User: The target is cobalt-precorrin-6A reductase from Hyphomicrobiales, or possibly one domain of it.

Target sequence: MTRTVLILGGTREAAMLAAEIVAAHPDWRVITSLAGRTQAAEPVAGETRTGGFGGPEGLAAYLRAEGVTDLIDTTHPYARRISANAERAAAIAGVPLEVRTRRPWERQPGDDWIEVSSEAEAASALPAGARALLALGRQHLKPFAGRDDVFFLVRMVDQPAAPLPLKHHAIITGKPGQADEEAALLRTHAIDHIVCRNSGGDRSHGKIAAARTLRIPVIMIGR

Starting minibinder sequence: EKYLKNEEKAKNYLAQYIYFFFGVFANDKQMDEFYEKFKYYFKRGDYDKFREFLKDFIKENFGKDLTEEEINDFMDALQESDDLYDFLY

Predicted starting complex, target first:
Amino acid sequence: MTRTVLILGGTREAAMLAAEIVAAHPDWRVITSLAGRTQAAEPVAGETRTGGFGGPEGLAAYLRAEGVTDLIDTTHPYARRISANAERAAAIAGVPLEVRTRRPWERQPGDDWIEVSSEAEAASALPAGARALLALGRQHLKPFAGRDDVFFLVRMVDQPAAPLPLKHHAIITGKPGQADEEAALLRTHAIDHIVCRNSGGDRSHGKIAAARTLRIPVIMIGR
Amino acid sequence: EKYLKNEEKAKNYLAQYIYFFFGVFANDKQMDEFYEKFKYYFKRGDYDKFREFLKDFIKENFGKDLTEEEINDFMDALQESDDLYDFLY
């Protein structure tokens, strides 16, 4: 059947999805919603539109006015406001919603995950004298500051302008590596625990695969 | 040069993230300022100053008072972004 698809986009995943749909269904109308500057930085297959919708009611009105048959949310998992607006608008307009945001990693055989609900719980879960890779943003490090007995390896984009609030630490900079590179990193620094959030995706999965191989516990902070 | 092309892509992704998280549309002049502070603070690991800038930027340009949770969600998204990956490293 002919469909009109609206993709809440602007991500690399949205552009790839639009190209896939247009190639598979050249008779469908595919509209990618962009909210940045008035032109796409890169080609997007199908049609594009820019600008807001005016909350969930405005999005629902757009869905009806354009005859949208399928709404696809490819926004970031932490984009709670726009994802909630999409759910609400889809319900109002009676249009099916598909969520294509990054899914959490799923536990696999060999994983030793210690699931916690906060950074404070993660800090408490570290055993005495641990050597931990902290794969968390700087805004999440303060709860670990009291663990004077733990060595922290912290990955950052670049050397920070101000000292980290951690008594014993080292900073590594650069791209997260694949499983073999991450395993070598963990071995080099004698890391015995990883602390991270379940962000999903491929770019940061190397540490999870490495932990599985090395049988290193992962303290996984839930959303 | 590749820096100039990548710079415009980074501004577009950042503008998209601002819309996703805060529901506002930054114009080119606003994004020029935002991107300079992104480079100066965020990429250099000065996240506290970037958080202050972000709060002020959204308040001054769009009249919104961001909560700490909203700021944290945005900061996490930037740090974990597949879209911005090539511009962070």

What is the site like?

Advisor: It consists largely of target loops, with exposed backbone around Gly9, Ala35 and Gly52, a hydrophobic patch at Tyr78 and Ile82, and many arginines. All structures and effects here come from prediction, not measurement, and real binding may differ.

User: Do the binder substitutions Glu8Ser and Asp83Gln hurt or help binding?

Advisor: They are predicted to hurt. In the parent, Glu8 forms a salt bridge with target Arg37, while Asp83 touches target Thr11 and hydrogen-bonds to the Arg12 backbone. Losing acids beside arginines may be costly, but the mutant cannot be placed reliably, so the cause is uncertain.

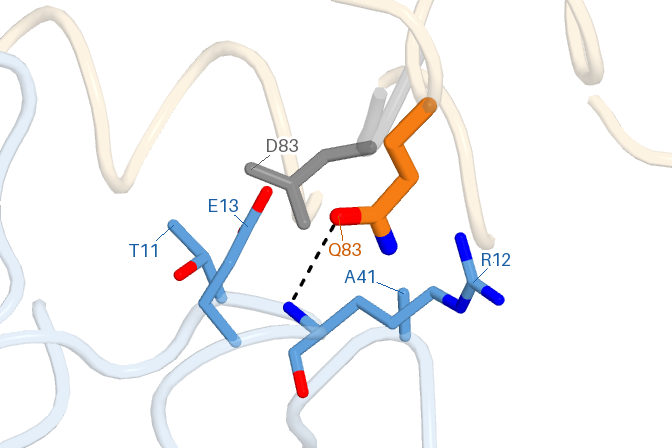
Asp83Gln near target Thr11 and Arg12, with the old side chain gray, the new one orange and target residues blue. The close-ups each come from a single predicted structure, whose polar contacts are dashed; some don't hold up in repeat predictions, and the text doesn't count them.

User: Is binding worse or better with Lys11Asn and Asp73Leu?

Advisor: Neither; predicted binding is about the same. Asn11 removes a positive charge beside target Arg37. Leu73 still rests on target Tyr78 but loses the salt bridge to Arg80. The effects may cancel, or both may be small. The parent stays.

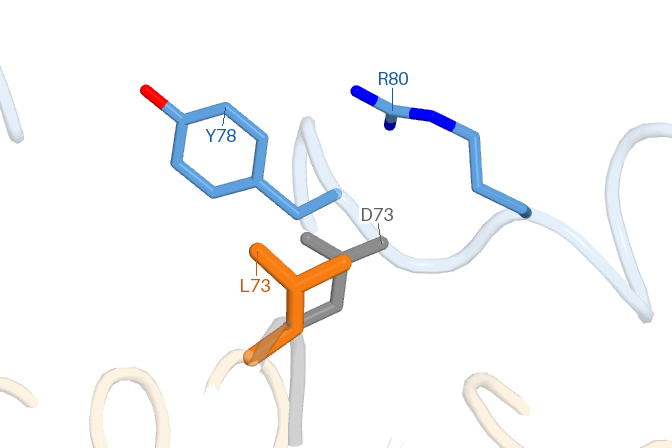
Asp73Leu beside target Tyr78 and Arg80.

User: Would Ala15Arg with Ala77Gly mature affinity?

Advisor: No, predicted affinity stays flat. Arg15, like the alanine, only grazes the target's Ala35 loop. Gly77 trades packing on target His76 for a backbone hydrogen bond to it. Neither is kept.

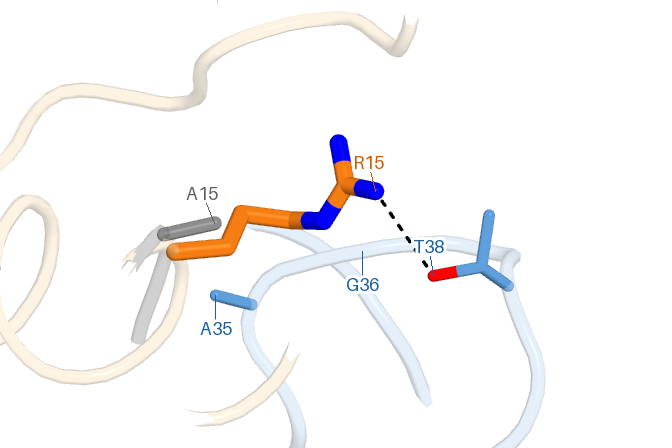
Ala15Arg near target Ala35, Gly36 and Thr38.

User: Do Tyr19Arg and Tyr47Phe reduce affinity?

Advisor: Yes, modelled affinity decreases. In the parent, Tyr19 lies against target Ala35 and Ile82, and Tyr47 against target Arg138 and Met156. A charge may suit the first, nonpolar spot poorly, but with no trustworthy pose neither substitution can be singled out.

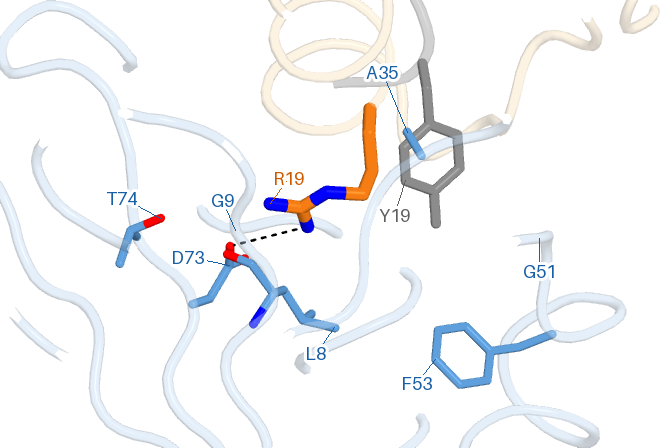
Tyr19Arg near target Gly9, Ala35 and Phe53.

User: How do Tyr13Trp and Tyr19Glu affect the bound state?

Advisor: It is predicted to be destabilised, again without a reliable pose. Trp13 enlarges a residue that only brushes target Gly10 to Arg12. Since mutants with either charge at binder position 19 fare worse, the tyrosine's packing probably matters, though neither isolates it.

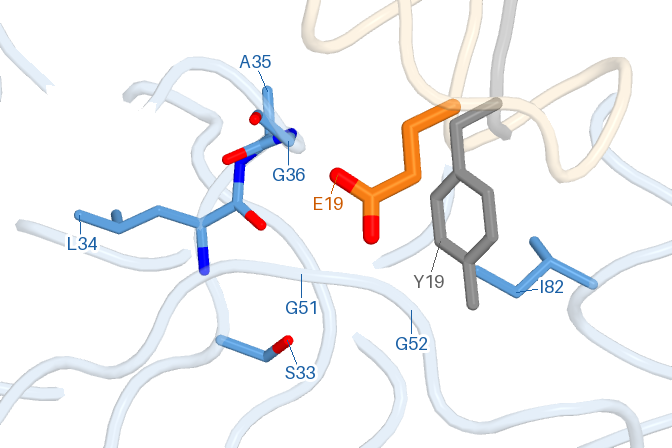
Tyr19Glu near target Ala35, Gly52 and Ile82.

User: Which way does binding move with Arg51Met and Asp76His?

Advisor: It shows no clear predicted shift. Met51 settles against target Gln139, which the arginine hardly reached. His76 gives up hydrogen bonds to target Gln139 and His140 and a salt bridge to Arg197, lying against Tyr78 and Arg197 instead. New packing may offset the polar losses. The parent stays.

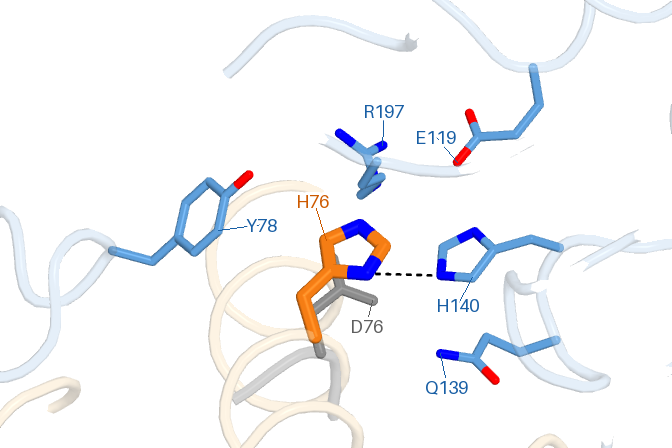
Asp76His among target Tyr78, Gln139, His140 and Arg197.

User: Do Phe20Asn and Ile71Arg hurt or help?

Advisor: They are predicted to help, and this mutant becomes the parent. Phe20 packed against target Gly9, Thr11, Thr75 and Ile82. Asn20 keeps the Ile82 contact and hydrogen-bonds to the Gly9 backbone, which a phenyl ring cannot do. Binder position 71 makes no lasting target contact either way, so Asn20 is the likelier contributor, though it is not tested alone.

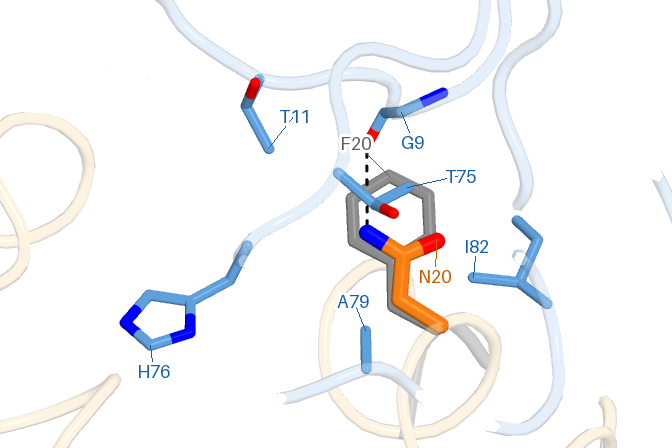
Phe20Asn among target Gly9, Thr11, Thr75 and Ile82.

User: Is binding worse or better with Tyr3Gln and Asp46Gly?

Advisor: Neither, by prediction. Binder position 3 has no stable target contact before or after, and Gly46 loses only glancing contacts with target Arg138 and Ala161. Both are left behind.

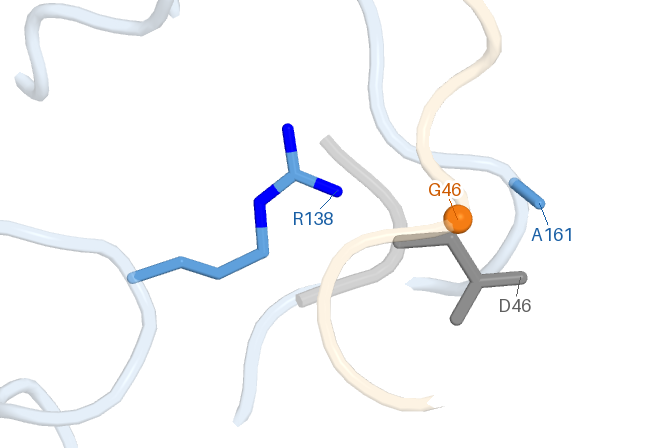
Asp46Gly near target Arg138 and Ala161.

User: Would Gly23Leu with Phe25Glu mature affinity?

Advisor: Yes, predicted affinity rises, and both join the parent. Gly23 scarcely reached target Arg81, whereas Leu23 packs against Arg81 and Ile82. Glu25 gives up the ring's contact with target Ala35, stays against Gly51 and hydrogen-bonds to the Gly52 backbone. Added nonpolar contact and a partner for exposed backbone could both contribute.

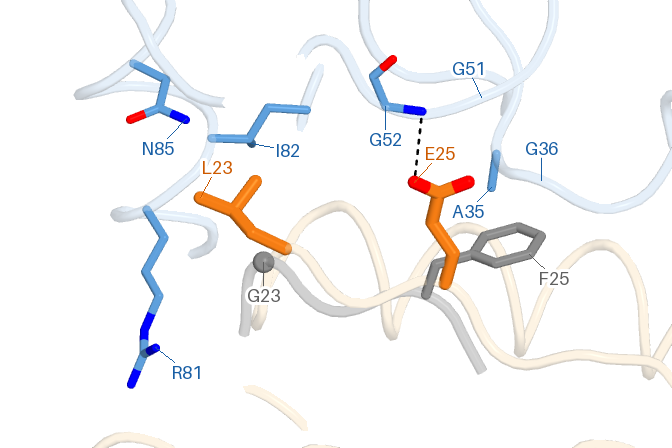
Gly23Leu and Phe25Glu with target Gly51, Gly52, Arg81 and Ile82.

User: Do Lys9Asp and Asp82Glu reduce affinity?

Advisor: No, modelled affinity seems steady. Asp9 loses the salt bridge to target Glu42 and touches Ala41. Glu82 stays against target Arg203 but loses bridges to Arg12 and Arg102. New contacts elsewhere, including binder Tyr3 on target Arg12, may compensate. The parent stays.

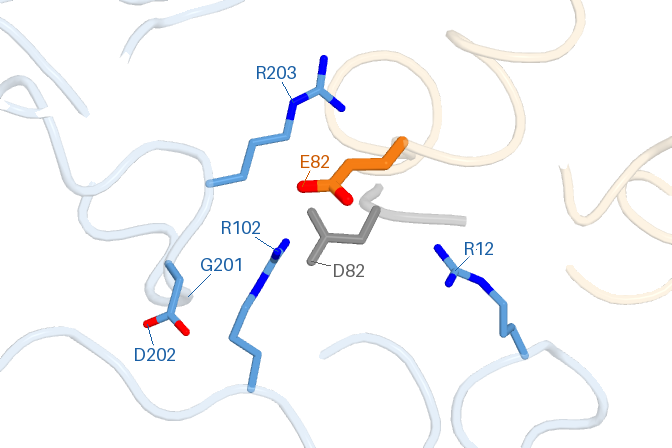
Asp82Glu near target Arg12, Arg102 and Arg203.

User: How do Asn20Gly and Glu60Asp affect the bound state?

Advisor: It is predicted to be strongly destabilised. Gly20 keeps a backbone hydrogen bond with target Ile82 but loses the bond to Gly9 and the packing on Thr75 and Ile82. Binder Gln16 also loses its hold on target Gly9. Binder position 60 has no regular target contact, which points toward Gly20; glycine may also loosen the helix.

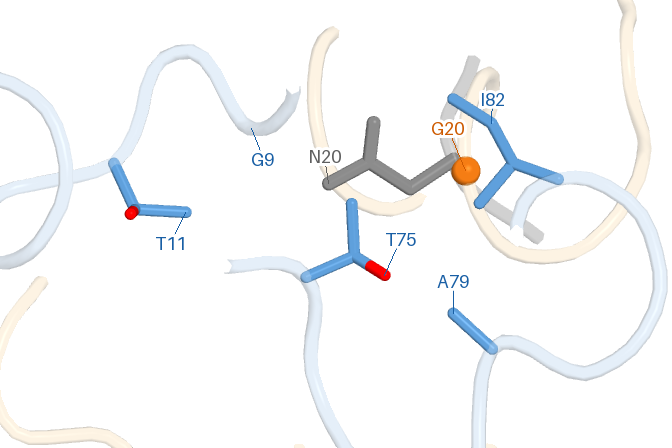
Asn20Gly near target Gly9, Thr75 and Ile82.

User: Which way does binding move with Glu8Phe and Gln79Lys?

Advisor: Sharply downward, by prediction. Phe8 cannot form the salt bridge with target Arg37 and hardly meets it. Lys79 swaps a hydrogen bond to target Gln139 for contact with Gly137, adding positive charge to an arginine-rich site. Either could be responsible.

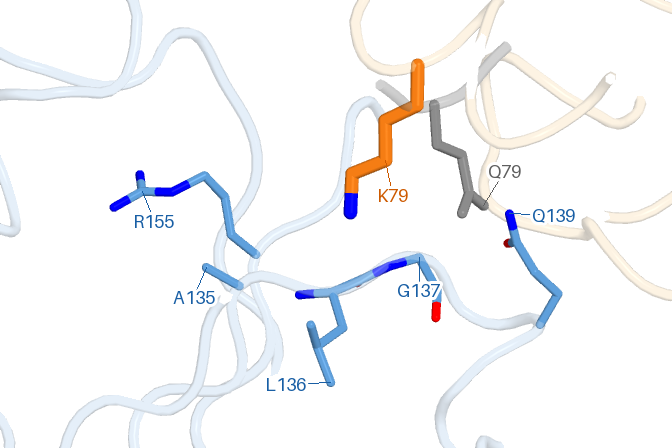
Gln79Lys near target Gly137 and Gln139.

User: Do Glu25Lys and Asp28Ser hurt or help?

Advisor: They are predicted to hurt. Lys25 loses the hydrogen bond to the target's Gly52 backbone and only skims Gly51; unlike glutamate, its side chain cannot accept a bond from a backbone NH. Ser28 loses the salt bridge to target Arg37.

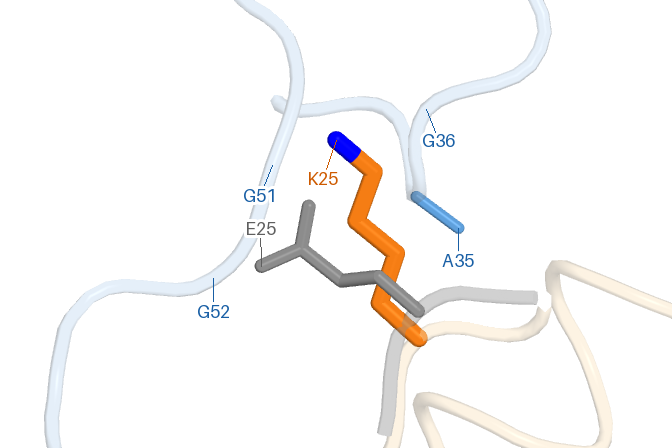
Glu25Lys near target Ala35, Gly36, Gly51 and Gly52.

User: Is binding worse or better with Gln79Ser and Asp86His?

Advisor: Neither; predicted binding holds level. Ser79 preserves the hydrogen bond to target Gln139, so a smaller polar residue seems sufficient. His86 packs against and hydrogen-bonds to target Arg203, which the aspartate only grazed, without evident benefit. The parent stays.

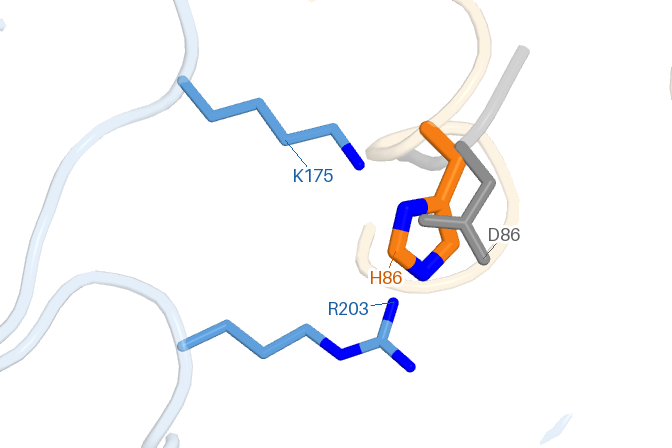
Asp86His near target Lys175 and Arg203.

User: Would Glu8Gly with Ala26Leu mature affinity?

Advisor: No, predicted affinity stays flat, and neither is kept. Gly8 loses the salt bridge to target Arg37, and Leu26 loses alanine's faint contact with it. That bridge seems dispensable, so its loss alone probably does not explain the earlier Glu8Ser and Glu8Phe mutants.

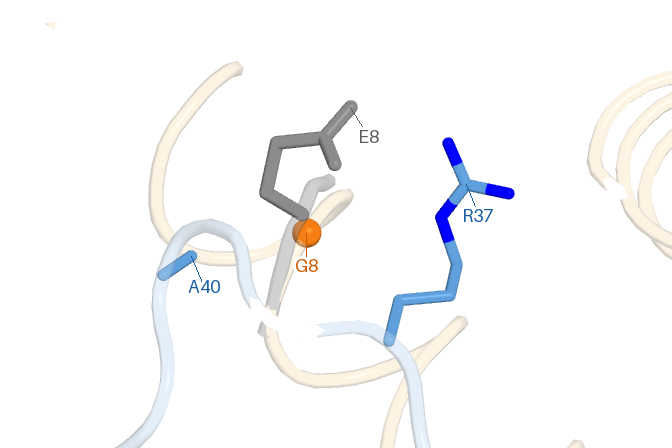
Glu8Gly near target Arg37 and Ala40.

User: Do Asp28Ser and Asp73Asn reduce affinity?

Advisor: No, modelled affinity seems steady, and the parent stays. Salt bridges to target Arg37 and Arg80 disappear, while Asn73 still rests on target Tyr78. Because Asp28Ser is tolerated here, Glu25Lys is the likelier cause of the decline when those two are paired.

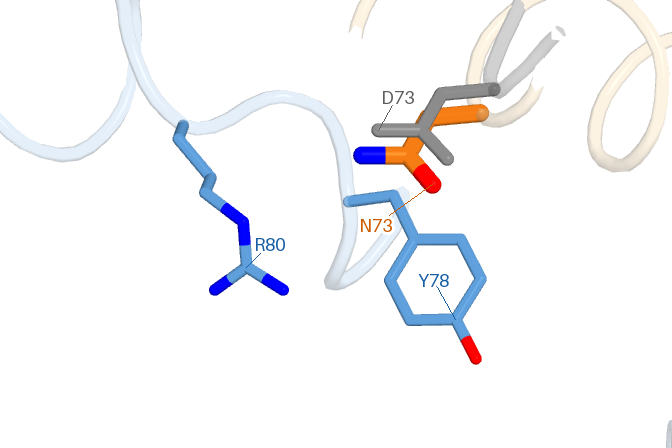
Asp73Asn beside target Tyr78 and Arg80.

User: How do Lys11Glu and Asp65Trp affect the bound state?

Advisor: It is predicted to be greatly destabilised. The parent's Lys11 and Asp65 only brush target Arg37 and Arg81, respectively, and neither replacement holds a contact. The binder shifts, losing salt bridges to target Arg37 and Glu42. The contacts do not reveal what drives the shift.

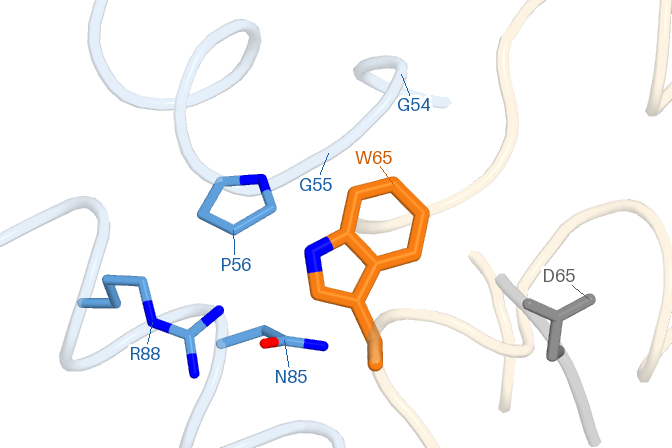
Asp65Trp near target Gly55, Asn85 and Arg88, with the old binder laid onto the new pose.

User: Which way does binding move with Asn20Phe and Glu25Asp?

Advisor: Steeply downward, by prediction. Phe20 packs against target Gly9, Thr11, Thr75 and Ile82 but loses the hydrogen bond to Gly9, and binder Tyr17 and Tyr19 lose packing nearby. Asp25 keeps the bond to the target's Gly52 backbone and adds one to Gly36. That suggests Phe20 is the main cost, though the shorter acid may contribute.

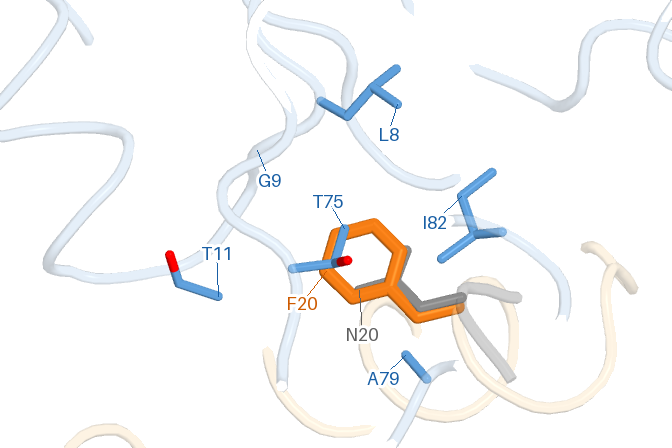
Asn20Phe among target Gly9, Thr11, Thr75 and Ile82.

User: Which design is best overall?

Advisor: The one carrying Phe20Asn, Gly23Leu, Phe25Glu and Ile71Arg. It is predicted to bind far better than the start, with a confidently modelled interface.

Its sequence: EKYLKNEEKAKNYLAQYIYNFFLVEANDKQMDEFYEKFKYYFKRGDYDKFREFLKDFIKENFGKDLTEEERNDFMDALQESDDLYDFLY

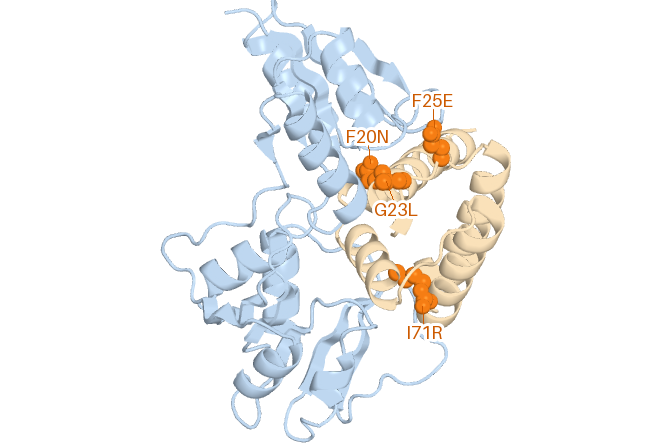
The final complex, with the target pale blue, the binder pale orange and side chains that differ from the start as orange spheres.

User: What does this target want from a binder?

Advisor: The predictions favor polar side chains that reach its exposed backbone: binder Asn20 to target Gly9, Glu25 to target Gly52, and the untested Gln16 to target Gly9 and Ala35. Beside these they favor nonpolar packing, with binder Tyr19 and Leu23 on target Ile82.

In the model, binder Phe21 also covers target His76, Tyr78 and Ala79, and binder Tyr85 and Tyr89 lie against target Lys175 and Pro176, though none is varied. A neutral hydrogen-bonding residue at binder position 79 suits target Gln139. Binder acids complement the target's arginines, but the salt bridges from positions 8, 28, 73, 76 and 82 appear replaceable.

The predictions disfavor charge at binder position 19, glycine or phenylalanine at 20, and lysine at 25 or 79. They also warn against pairing Lys11Glu with Asp65Trp, or Glu8Ser with Asp83Gln. Since every mutant combines substitutions, these preferences remain inferences.